The target is a surface antigen domain-containing protein from Devosiaceae.

Target sequence: MVVQPMVPTSAQTVQTARLTTSIANGFVDPAALSLMSAKDSTEANSAQFYALQFGRPGAPRQWAGDKGTTGSVSVGPYVRVNNLDCRDFTHTVKIGGTDYVRKGTACREQNGNWNVVQGAA

Starting antibody Fv, numbered sequentially along each chain: VH: QVQLQQPGAELVKPGASVKMSCKASGYTFTSDIITWVKQRPGQGLEWIGDILAILGKTNYNEKFKSKATLTVDTSSSTAYMQLRSLTSEDSAVYYCARENIWEILKGKEELYWGQGTSVTVSS VL: DIVLTQSPVSLAVSLGQRATISCRASESLDTDYASELYWYQQKPGQAPKLLIYRASKLASGIPARFSGSGSRTDFTLTIHPVEADDVATYYCQQKLSSPLTFGGGTKLEIK

The predicted pose of the binder on its target:
Amino acid sequence: MVVQPMVPTSAQTVQTARLTTSIANGFVDPAALSLMSAKDSTEANSAQFYALQFGRPGAPRQWAGDKGTTGSVSVGPYVRVNNLDCRDFTHTVKIGGTDYVRKGTACREQNGNWNVVQGAA
Amino acid sequence: QVQLQQPGAELVKPGASVKMSCKASGYTFTSDIITWVKQRPGQGLEWIGDILAILGKTNYNEKFKSKATLTVDTSSSTAYMQLRSLTSEDSAVYYCARENIWEILKGKEELYWGQGTSVTVSS
Amino acid sequence: DIVLTQSPVSLAVSLGQRATISCRASESLDTDYASELYWYQQKPGQAPKLLIYRASKLASGIPARFSGSGSRTDFTLTIHPVEADDVATYYCQQKLSSPLTFGGGTKLEIK
Repeated sequence: MVVQPMVPTSAQTVQTARLTTSIANGFVDPAALSLMSAKDSTEANSAQFYALQFGRPGAPRQWAGDKGTTGSVSVGPYVRVNNLDCRDFTHTVKIGGTDYVRKGTACREQNGNWNVVQGAA
Repeated sequence: QVQLQQPGAELVKPGASVKMSCKASGYTFTSDIITWVKQRPGQGLEWIGDILAILGKTNYNEKFKSKATLTVDTSSSTAYMQLRSLTSEDSAVYYCARENIWEILKGKEELYWGQGTSVTVSS
Repeated sequence: DIVLTQSPVSLAVSLGQRATISCRASESLDTDYASELYWYQQKPGQAPKLLIYRASKLASGIPARFSGSGSRTDFTLTIHPVEADDVATYYCQQKLSSPLTFGGGTKLEIK
């Protein structure tokens, strides 16, 4: 039996397609990405996707990797822009006492893919 | 202020292609969506499609998928639409319009239109 | 494709009176957050101009005598009081689902 995400709308296809969203696509500061373990990246990917898909403003999604690496993803409200659902995000990764912050805007396409459409410098 | 510059008129032969521009002045594209709309003489508005400038991602009306190609050059803040295999049915005014995702998320719903390009397909 | 049906096709209204234009969608235009229905004014030889966004919100620089209402499938643009400058064709557009279709238009004239 194929297990599907619990959401029965187009989000079910989105959930399935994006369970492995790559943080290398602009969701995490590249400097932090180069220092993150495989476990750190898995946790960050899961947290980023969950925060974009289901997160609420004011309720950051926390994650913990190995060797003390941690992270936090916060999101702004959903806004529909044409047929896209968009929101701001901030992903902070803490490694060795240093914070690596990525701010941006992401939009969900009809096929369920989240893309960064504007990133912070 | 954002201004969109389109060429005023294009006279083209049946079967040819035309590529028209939509140039933004006053800023550089970021999270901009450029929309293209067709209007035949005396007719209503038809949505052709749009392009998200920073990603180059397009969204087409299926009716126009074989007719139009949308592209963008972010370095010059210019969007393009190419129409191919022109027939008399393609004679129309073509508008571009701009909105910005970041501005909309901040509550600033601004939509800027070009003046339109009149395409005439003549034998 | 979501079909938008505007009515009437044309109307004539005396200066200072109320104009009411309807847009009916073939399916609901509501999200959890808004109704994705937009109203435009177009004068001959000009590009369209945004009047109302998300069913009821007045666009920047548009006078308060323009208003929008409705949800789901039934939407209304109201102009009150009608002024001579309002002679134009009015279009609704849905931005919920691709293709982002327009209504057929409503011509407003002064009688």

All structures are predicted, and each effect comes from comparing modelled interfaces rather than from measurement.

## Mutant 1: VL L96Y

VL L96, in CDR-L3, hydrogen bonds through its backbone to target R80. Here L96Y keeps predicted binding about steady, and the starting design remains the incumbent. Tyrosine retains the bond, and VL T31 comes to rest against R80. A backbone contact probably depends little on the side chain.

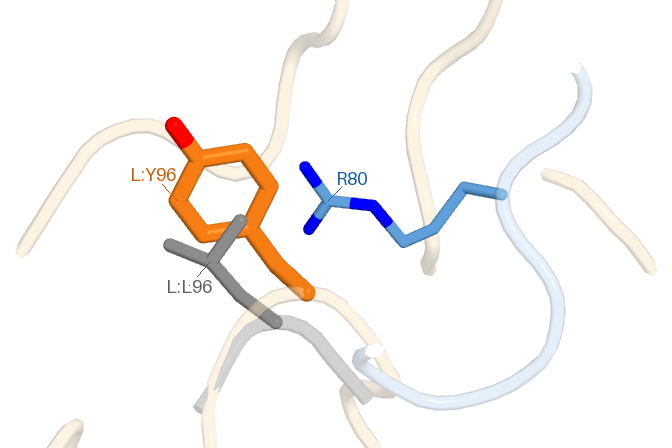
VL L96Y beside target R80, with the old side chain gray, the new one orange and the target's residues blue. Throughout, dashed lines are the polar contacts of just the one model drawn; the text follows the consensus of the predictions, so the two can differ.

## Mutant 2: VH S31N/W102L/L105M

VH S31, in CDR-H1, touches target V117 and hydrogen bonds to Q118. In CDR-H3, W102 lies against target Q118, and L105 against V79, C86 and R87. Relative to the incumbent, S31N/W102L/L105M strengthens the predicted association and takes its place.

VH N31 keeps target V117 and bonds to the Q118 backbone, while VH L102 only grazes target T105, A120 and A121. VH M105 adds target T105 to the leucine's partners, though VH I54 loses target V117 and VH I101 loses target C86. Flexible methionine may fit this strand surface better, but the mutations' contributions cannot be separated.

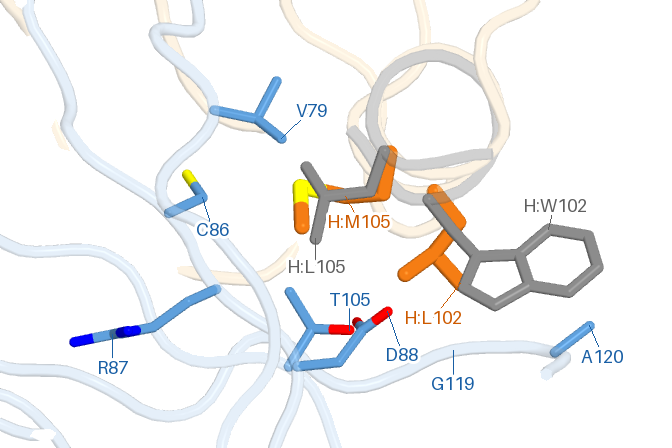
VH L105M and W102L with target V79, C86, R87, D88, T105, G119 and A120.

## Mutant 3: VH I101Y

VH I101, in CDR-H3, packs against target C107 and V117. By the model's reckoning, I101Y is a far weaker binder than the incumbent. The mutant cannot be placed reliably, so its contacts are unknown. A patch that suits compact isoleucine plausibly lacks room for an aromatic ring.

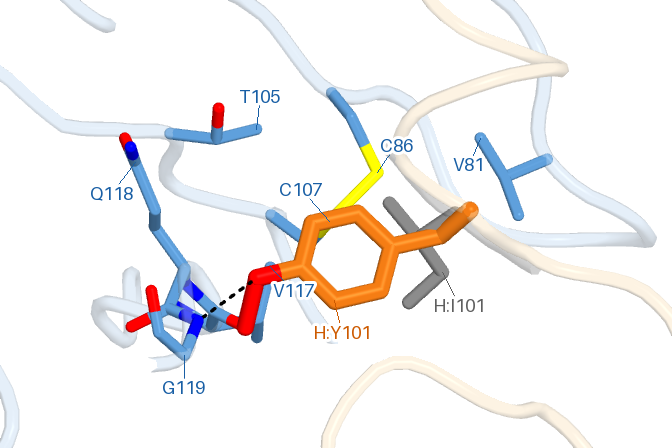
VH I101Y with target V81, C86, T105, C107 and V117 to G119.

## Mutant 4: VH N59R

VH N59, in CDR-H2, hydrogen bonds to target N83. Here N59R lowers predicted binding and is set aside. Arginine keeps that bond, leans on target N82 and bonds to its backbone. VH I33 also meets target N82, and VL K95 pairs backbone to backbone with target N83. These gains do not explain the decline, though confining a long, charged side chain beside a neutral loop may be costly.

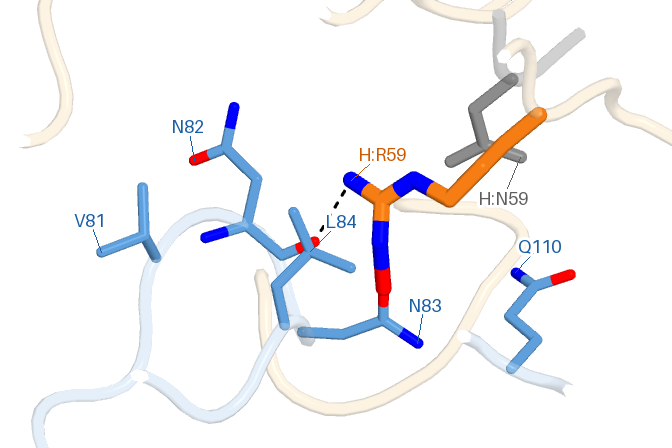
VH N59R with target V81 to L84 and Q110.

## Mutant 5: VH I104M, VL L96E/S98R

VH I104, in CDR-H3, rests on target V81. In CDR-L3, VL L96 makes its backbone bond to target R80, and VL S98 touches target N83. Relative to the incumbent, the three mutations weaken the modelled association and are dropped.

VH M104 stays on target V81, and VL E96 adds a salt bridge to target R80. VL R98 keeps target N83 and bonds to Q110, while VH I33 meets target N82. Exposed polar pairs may barely repay the water they displace, but the contacts identify no culprit.

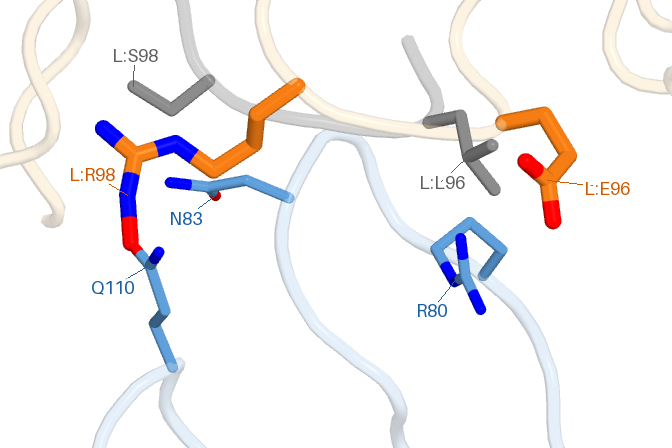
VL L96E and S98R with target R80, N83 and Q110.

## Mutant 6: VH I33N

VH I33, in CDR-H1, only brushes target V81 and N82. By the model's reckoning, I33N binds far more weakly than the incumbent, which stays. Asparagine packs against target V81, as does VH E99. VH T35 gains a hydrogen bond to target N82, and the VL K95 backbone gains one to target R80. The shifts suggest that isoleucine helps shape the binding site despite its slight direct contact.

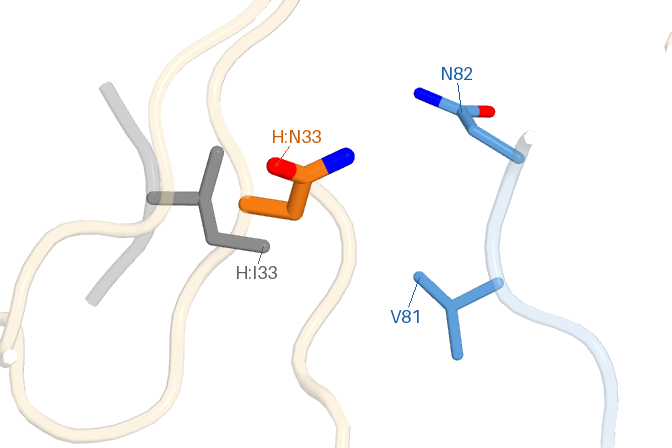
VH I33N with target V81 and N82.

## Mutant 7: VH I33D

The same VH I33, at the fringe of target V81 and N82, becomes aspartate. Here I33D lowers predicted binding, though less steeply than asparagine, and isoleucine is retained. VH D33 and T35 bond to target N82. Target N83 gains contacts with VH W47 and D50 but loses its bond to VH N59. Both polar replacements rearrange their surroundings, so the position probably favors nonpolar support.

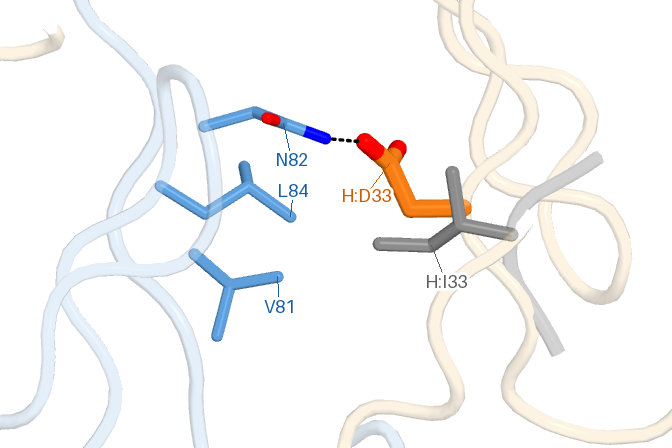
VH I33D with target V81, N82 and L84.

## Mutant 8: VH N31V

VH N31 touches target V117 and bonds to the Q118 backbone. Relative to the incumbent, N31V leaves the predicted association essentially unaltered, and asparagine stays. Valine keeps the V117 contact without the hydrogen bond. Either that bond is worth little, or nonpolar packing makes up for it.

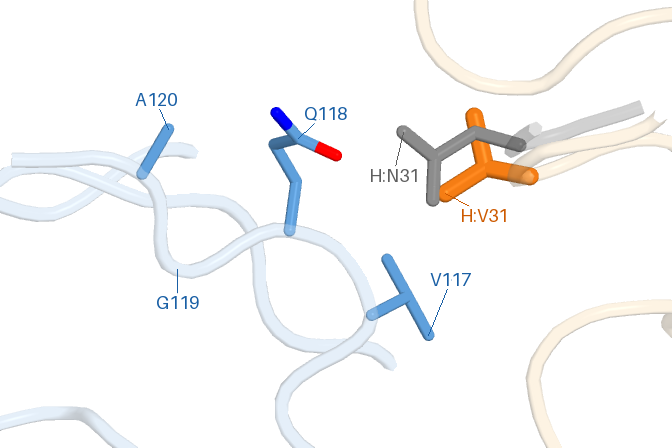
VH N31V with target V117 to A120.

## Mutant 9: VH I104G

VH I104 covers target V81. By the model's reckoning, I104G is a weaker binder than the incumbent and is not kept. Glycine scarcely reaches target V79 and V81. VH I33 and E99 settle against target N82, and the E99 bond moves to that residue's backbone. VL K95 loses its bond to target N82, and VH N59 its bond to target N83. Removing the side chain likely sacrifices hydrophobic packing and loosens CDR-H3.

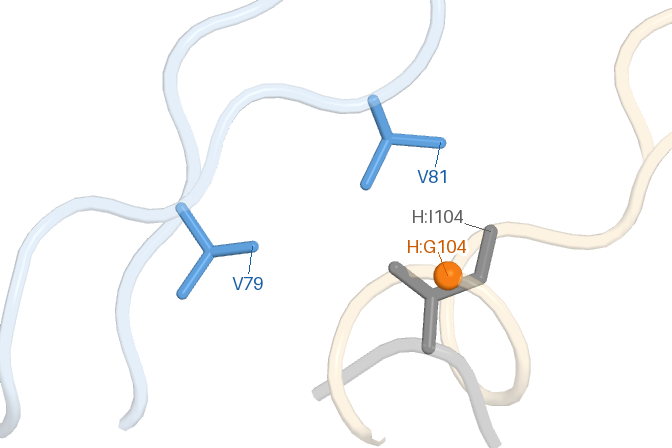
VH I104G with target V79 and V81.

## Mutant 10: VL A34S

VL A34, in CDR-L1, has no lasting contact with the target. Here A34S raises predicted binding, and the mutant becomes the incumbent. Serine makes no steady contact either, although VH T30 now touches target A120. The effect is presumably indirect, and the contacts leave its cause unclear.

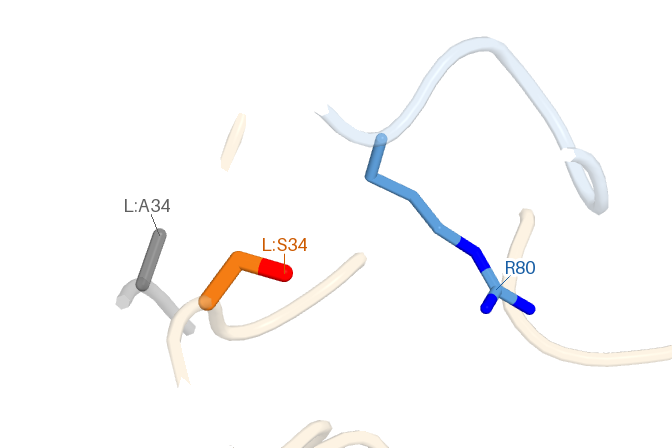
VL A34S near target R80.

## Mutant 11: VL K57N

VL K57, in CDR-L2, makes no persistent contact with the target. Relative to the incumbent, K57N scarcely alters the computed association, so lysine remains. Asparagine also stays clear of the target, which probably explains why the lost charge matters little.

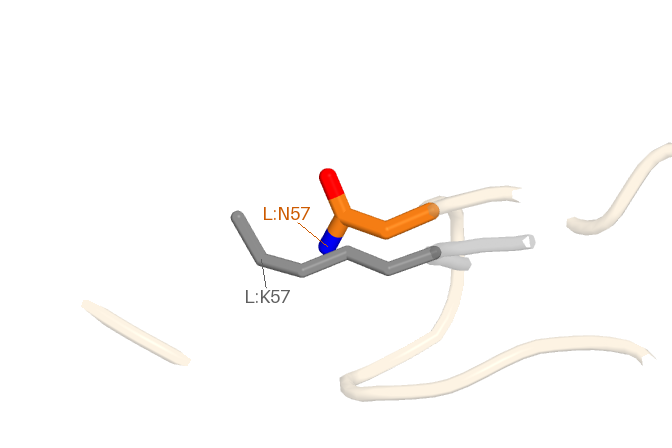
VL K57N, with no target residue close enough to be drawn.

## Mutant 12: VH E99D, VL L96G/S98N

VH E99, in CDR-H3, hydrogen bonds to target N82. The backbones of VL L96 and S98 bond to target R80 and Q110, respectively. By the model's reckoning, this triple mutant binds more weakly than the incumbent, which stands.

The shorter VH D99 hardly reaches target N82. VL G96 keeps its backbone bond, and VL N98 packs and bonds with target N83 and Q110. VH T30 loses target A120, and VL L100 loses target N82. Lost packing or a more mobile CDR-L3 could contribute, but no single mutation can be blamed.

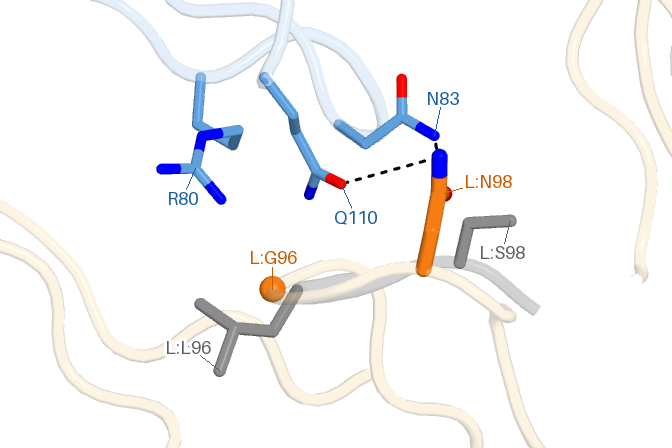
VL L96G and S98N with target R80, N83 and Q110.

## Mutant 13: VH E99L

VH E99, the hydrogen-bonding partner of target N82, now changes alone. Here E99L raises predicted binding and is carried forward. Leucine gives up the bond and only skims target V81 and N82. The benefit may come from removing a partly buried charge whose bond does not repay its desolvation. Aspartate, in the previous mutant, loses the bond while keeping the charge.

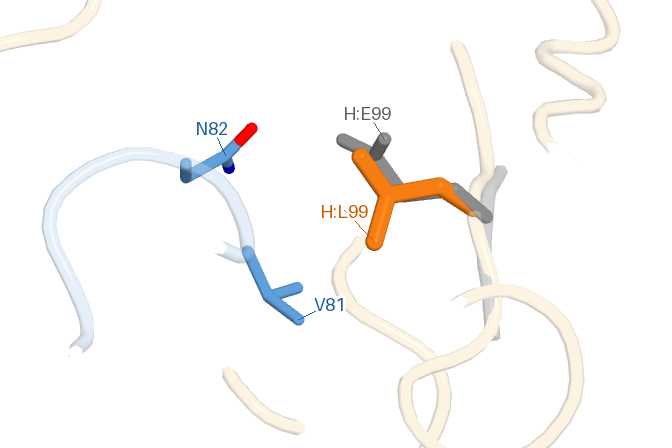
VH E99L with target V81 and N82.

## Mutant 14: VL S97A

VL S97, in CDR-L3, lies just within reach of target N83 and Q110. Relative to the incumbent, S97A leaves the modelled association about the same and is not adopted. Alanine makes the same glancing contacts, suggesting that the hydroxyl contributes little.

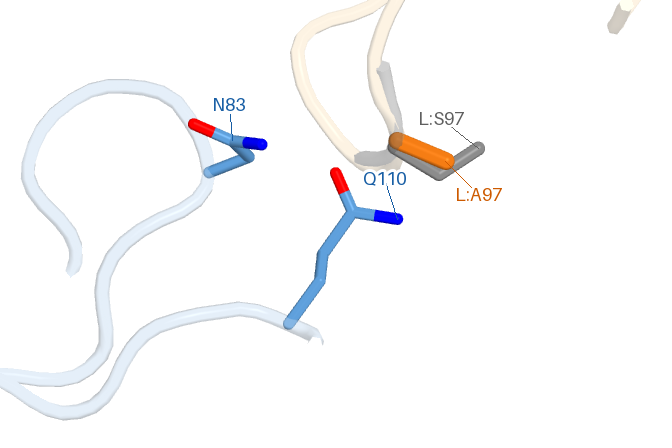
VL S97A with target N83 and Q110.

## Mutant 15: VL Y33F/L96Q/S98R

VL Y33, in CDR-L1, lies across target Y78, V79 and R80 and hydrogen bonds to D85. VL L96 and S98 make their backbone bonds to target R80 and Q110. By the model's reckoning, Y33F/L96Q/S98R is a weaker binder, and the incumbent holds.

VL F33 retains only target Y78. VL Q96 adds a bond to target R80, and VL R98 trades target Q110 for N83. VH K57 loses target N115, and VL L100 loses target N83. The tyrosine hydroxyl may anchor its ring, though the accompanying mutations leave this uncertain.

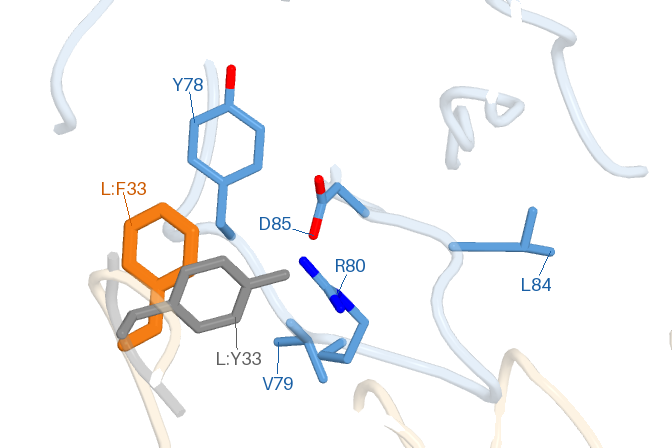
VL Y33F with target Y78, V79, R80, L84 and D85.

## Mutant 16: VH D50E/L102K, VL S34D

VH D50, in CDR-H2, grazes target N82, and VH L102 packs against target T105 and G119. VL S34 now lightly brushes target R80. Here the three mutations lower predicted binding and are discarded.

VH E50 bonds to target N82, VH K102 forms a salt bridge with target D88 and bonds to T105, and VH I101 regains target C86. VL D34 makes no steady contact, and its neighbor Y33 loses target V79, R80 and D85. The new aspartate may displace that tyrosine, although no mutant tests it alone.

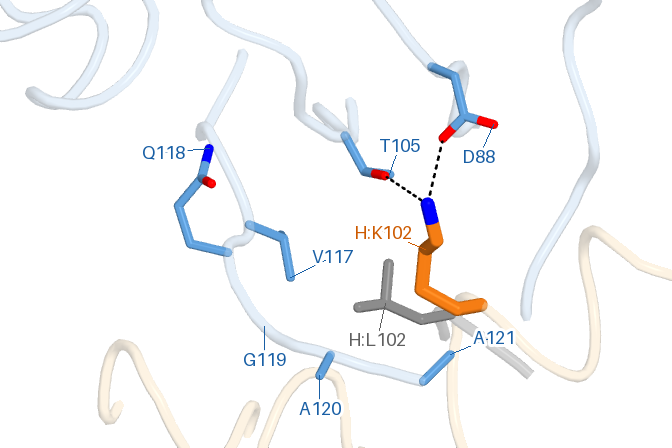
VH L102K with target D88, T105 and V117 to A121.

## What the target favors

The best design is mutant 13, carrying VH S31N/E99L/W102L/L105M and VL A34S. It is predicted to bind far better than the starting design, with a confidently modelled interface.

Final sequence: VH: QVQLQQPGAELVKPGASVKMSCKASGYTFTNDIITWVKQRPGQGLEWIGDILAILGKTNYNEKFKSKATLTVDTSSSTAYMQLRSLTSEDSAVYYCARLNILEIMKGKEELYWGQGTSVTVSS VL: DIVLTQSPVSLAVSLGQRATISCRASESLDTDYSSELYWYQQKPGQAPKLLIYRASKLASGIPARFSGSGSRTDFTLTIHPVEADDVATYYCQQKLSSPLTFGGGTKLEIK

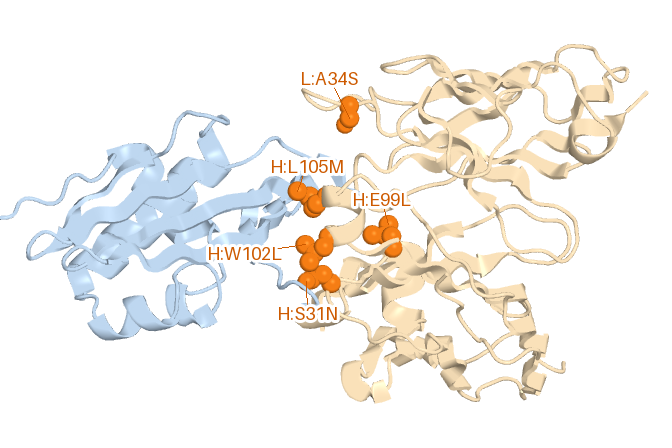
The final complex, with the target pale blue, the binder pale orange and side chains that differ from the start as orange spheres.

The predictions favor aliphatic CDR-H3 side chains over the target's strands. VH I101 covers target V81, C107 and V117, and VH I104 also rests on target V81. VH M105 spans target V79, C86, R87 and T105, with VH L102 alongside on target T105 and G119. Nonpolar residues are also preferred at VH 33 and 99, although they hardly touch the target.

Polar contacts surround this core. VL Y33 joins ring packing to a bond with target D85, VL R54 and L96 bond to target R80, VL K95 bonds to target N82, and VH K57 pairs with target E109. Serine is favored over alanine at VL 34, while VH 31 and VL 57, 96 and 97 each tolerate an alternative.

The predictions discourage tyrosine at VH 101, glycine at VH 104, asparagine or aspartate at VH 33, and arginine at VH 59. Mutants that add side-chain hydrogen bonds or salt bridges around target R80, N82 and N83 repeatedly fare worse, so extra polar contacts there are a poor guide to predicted affinity.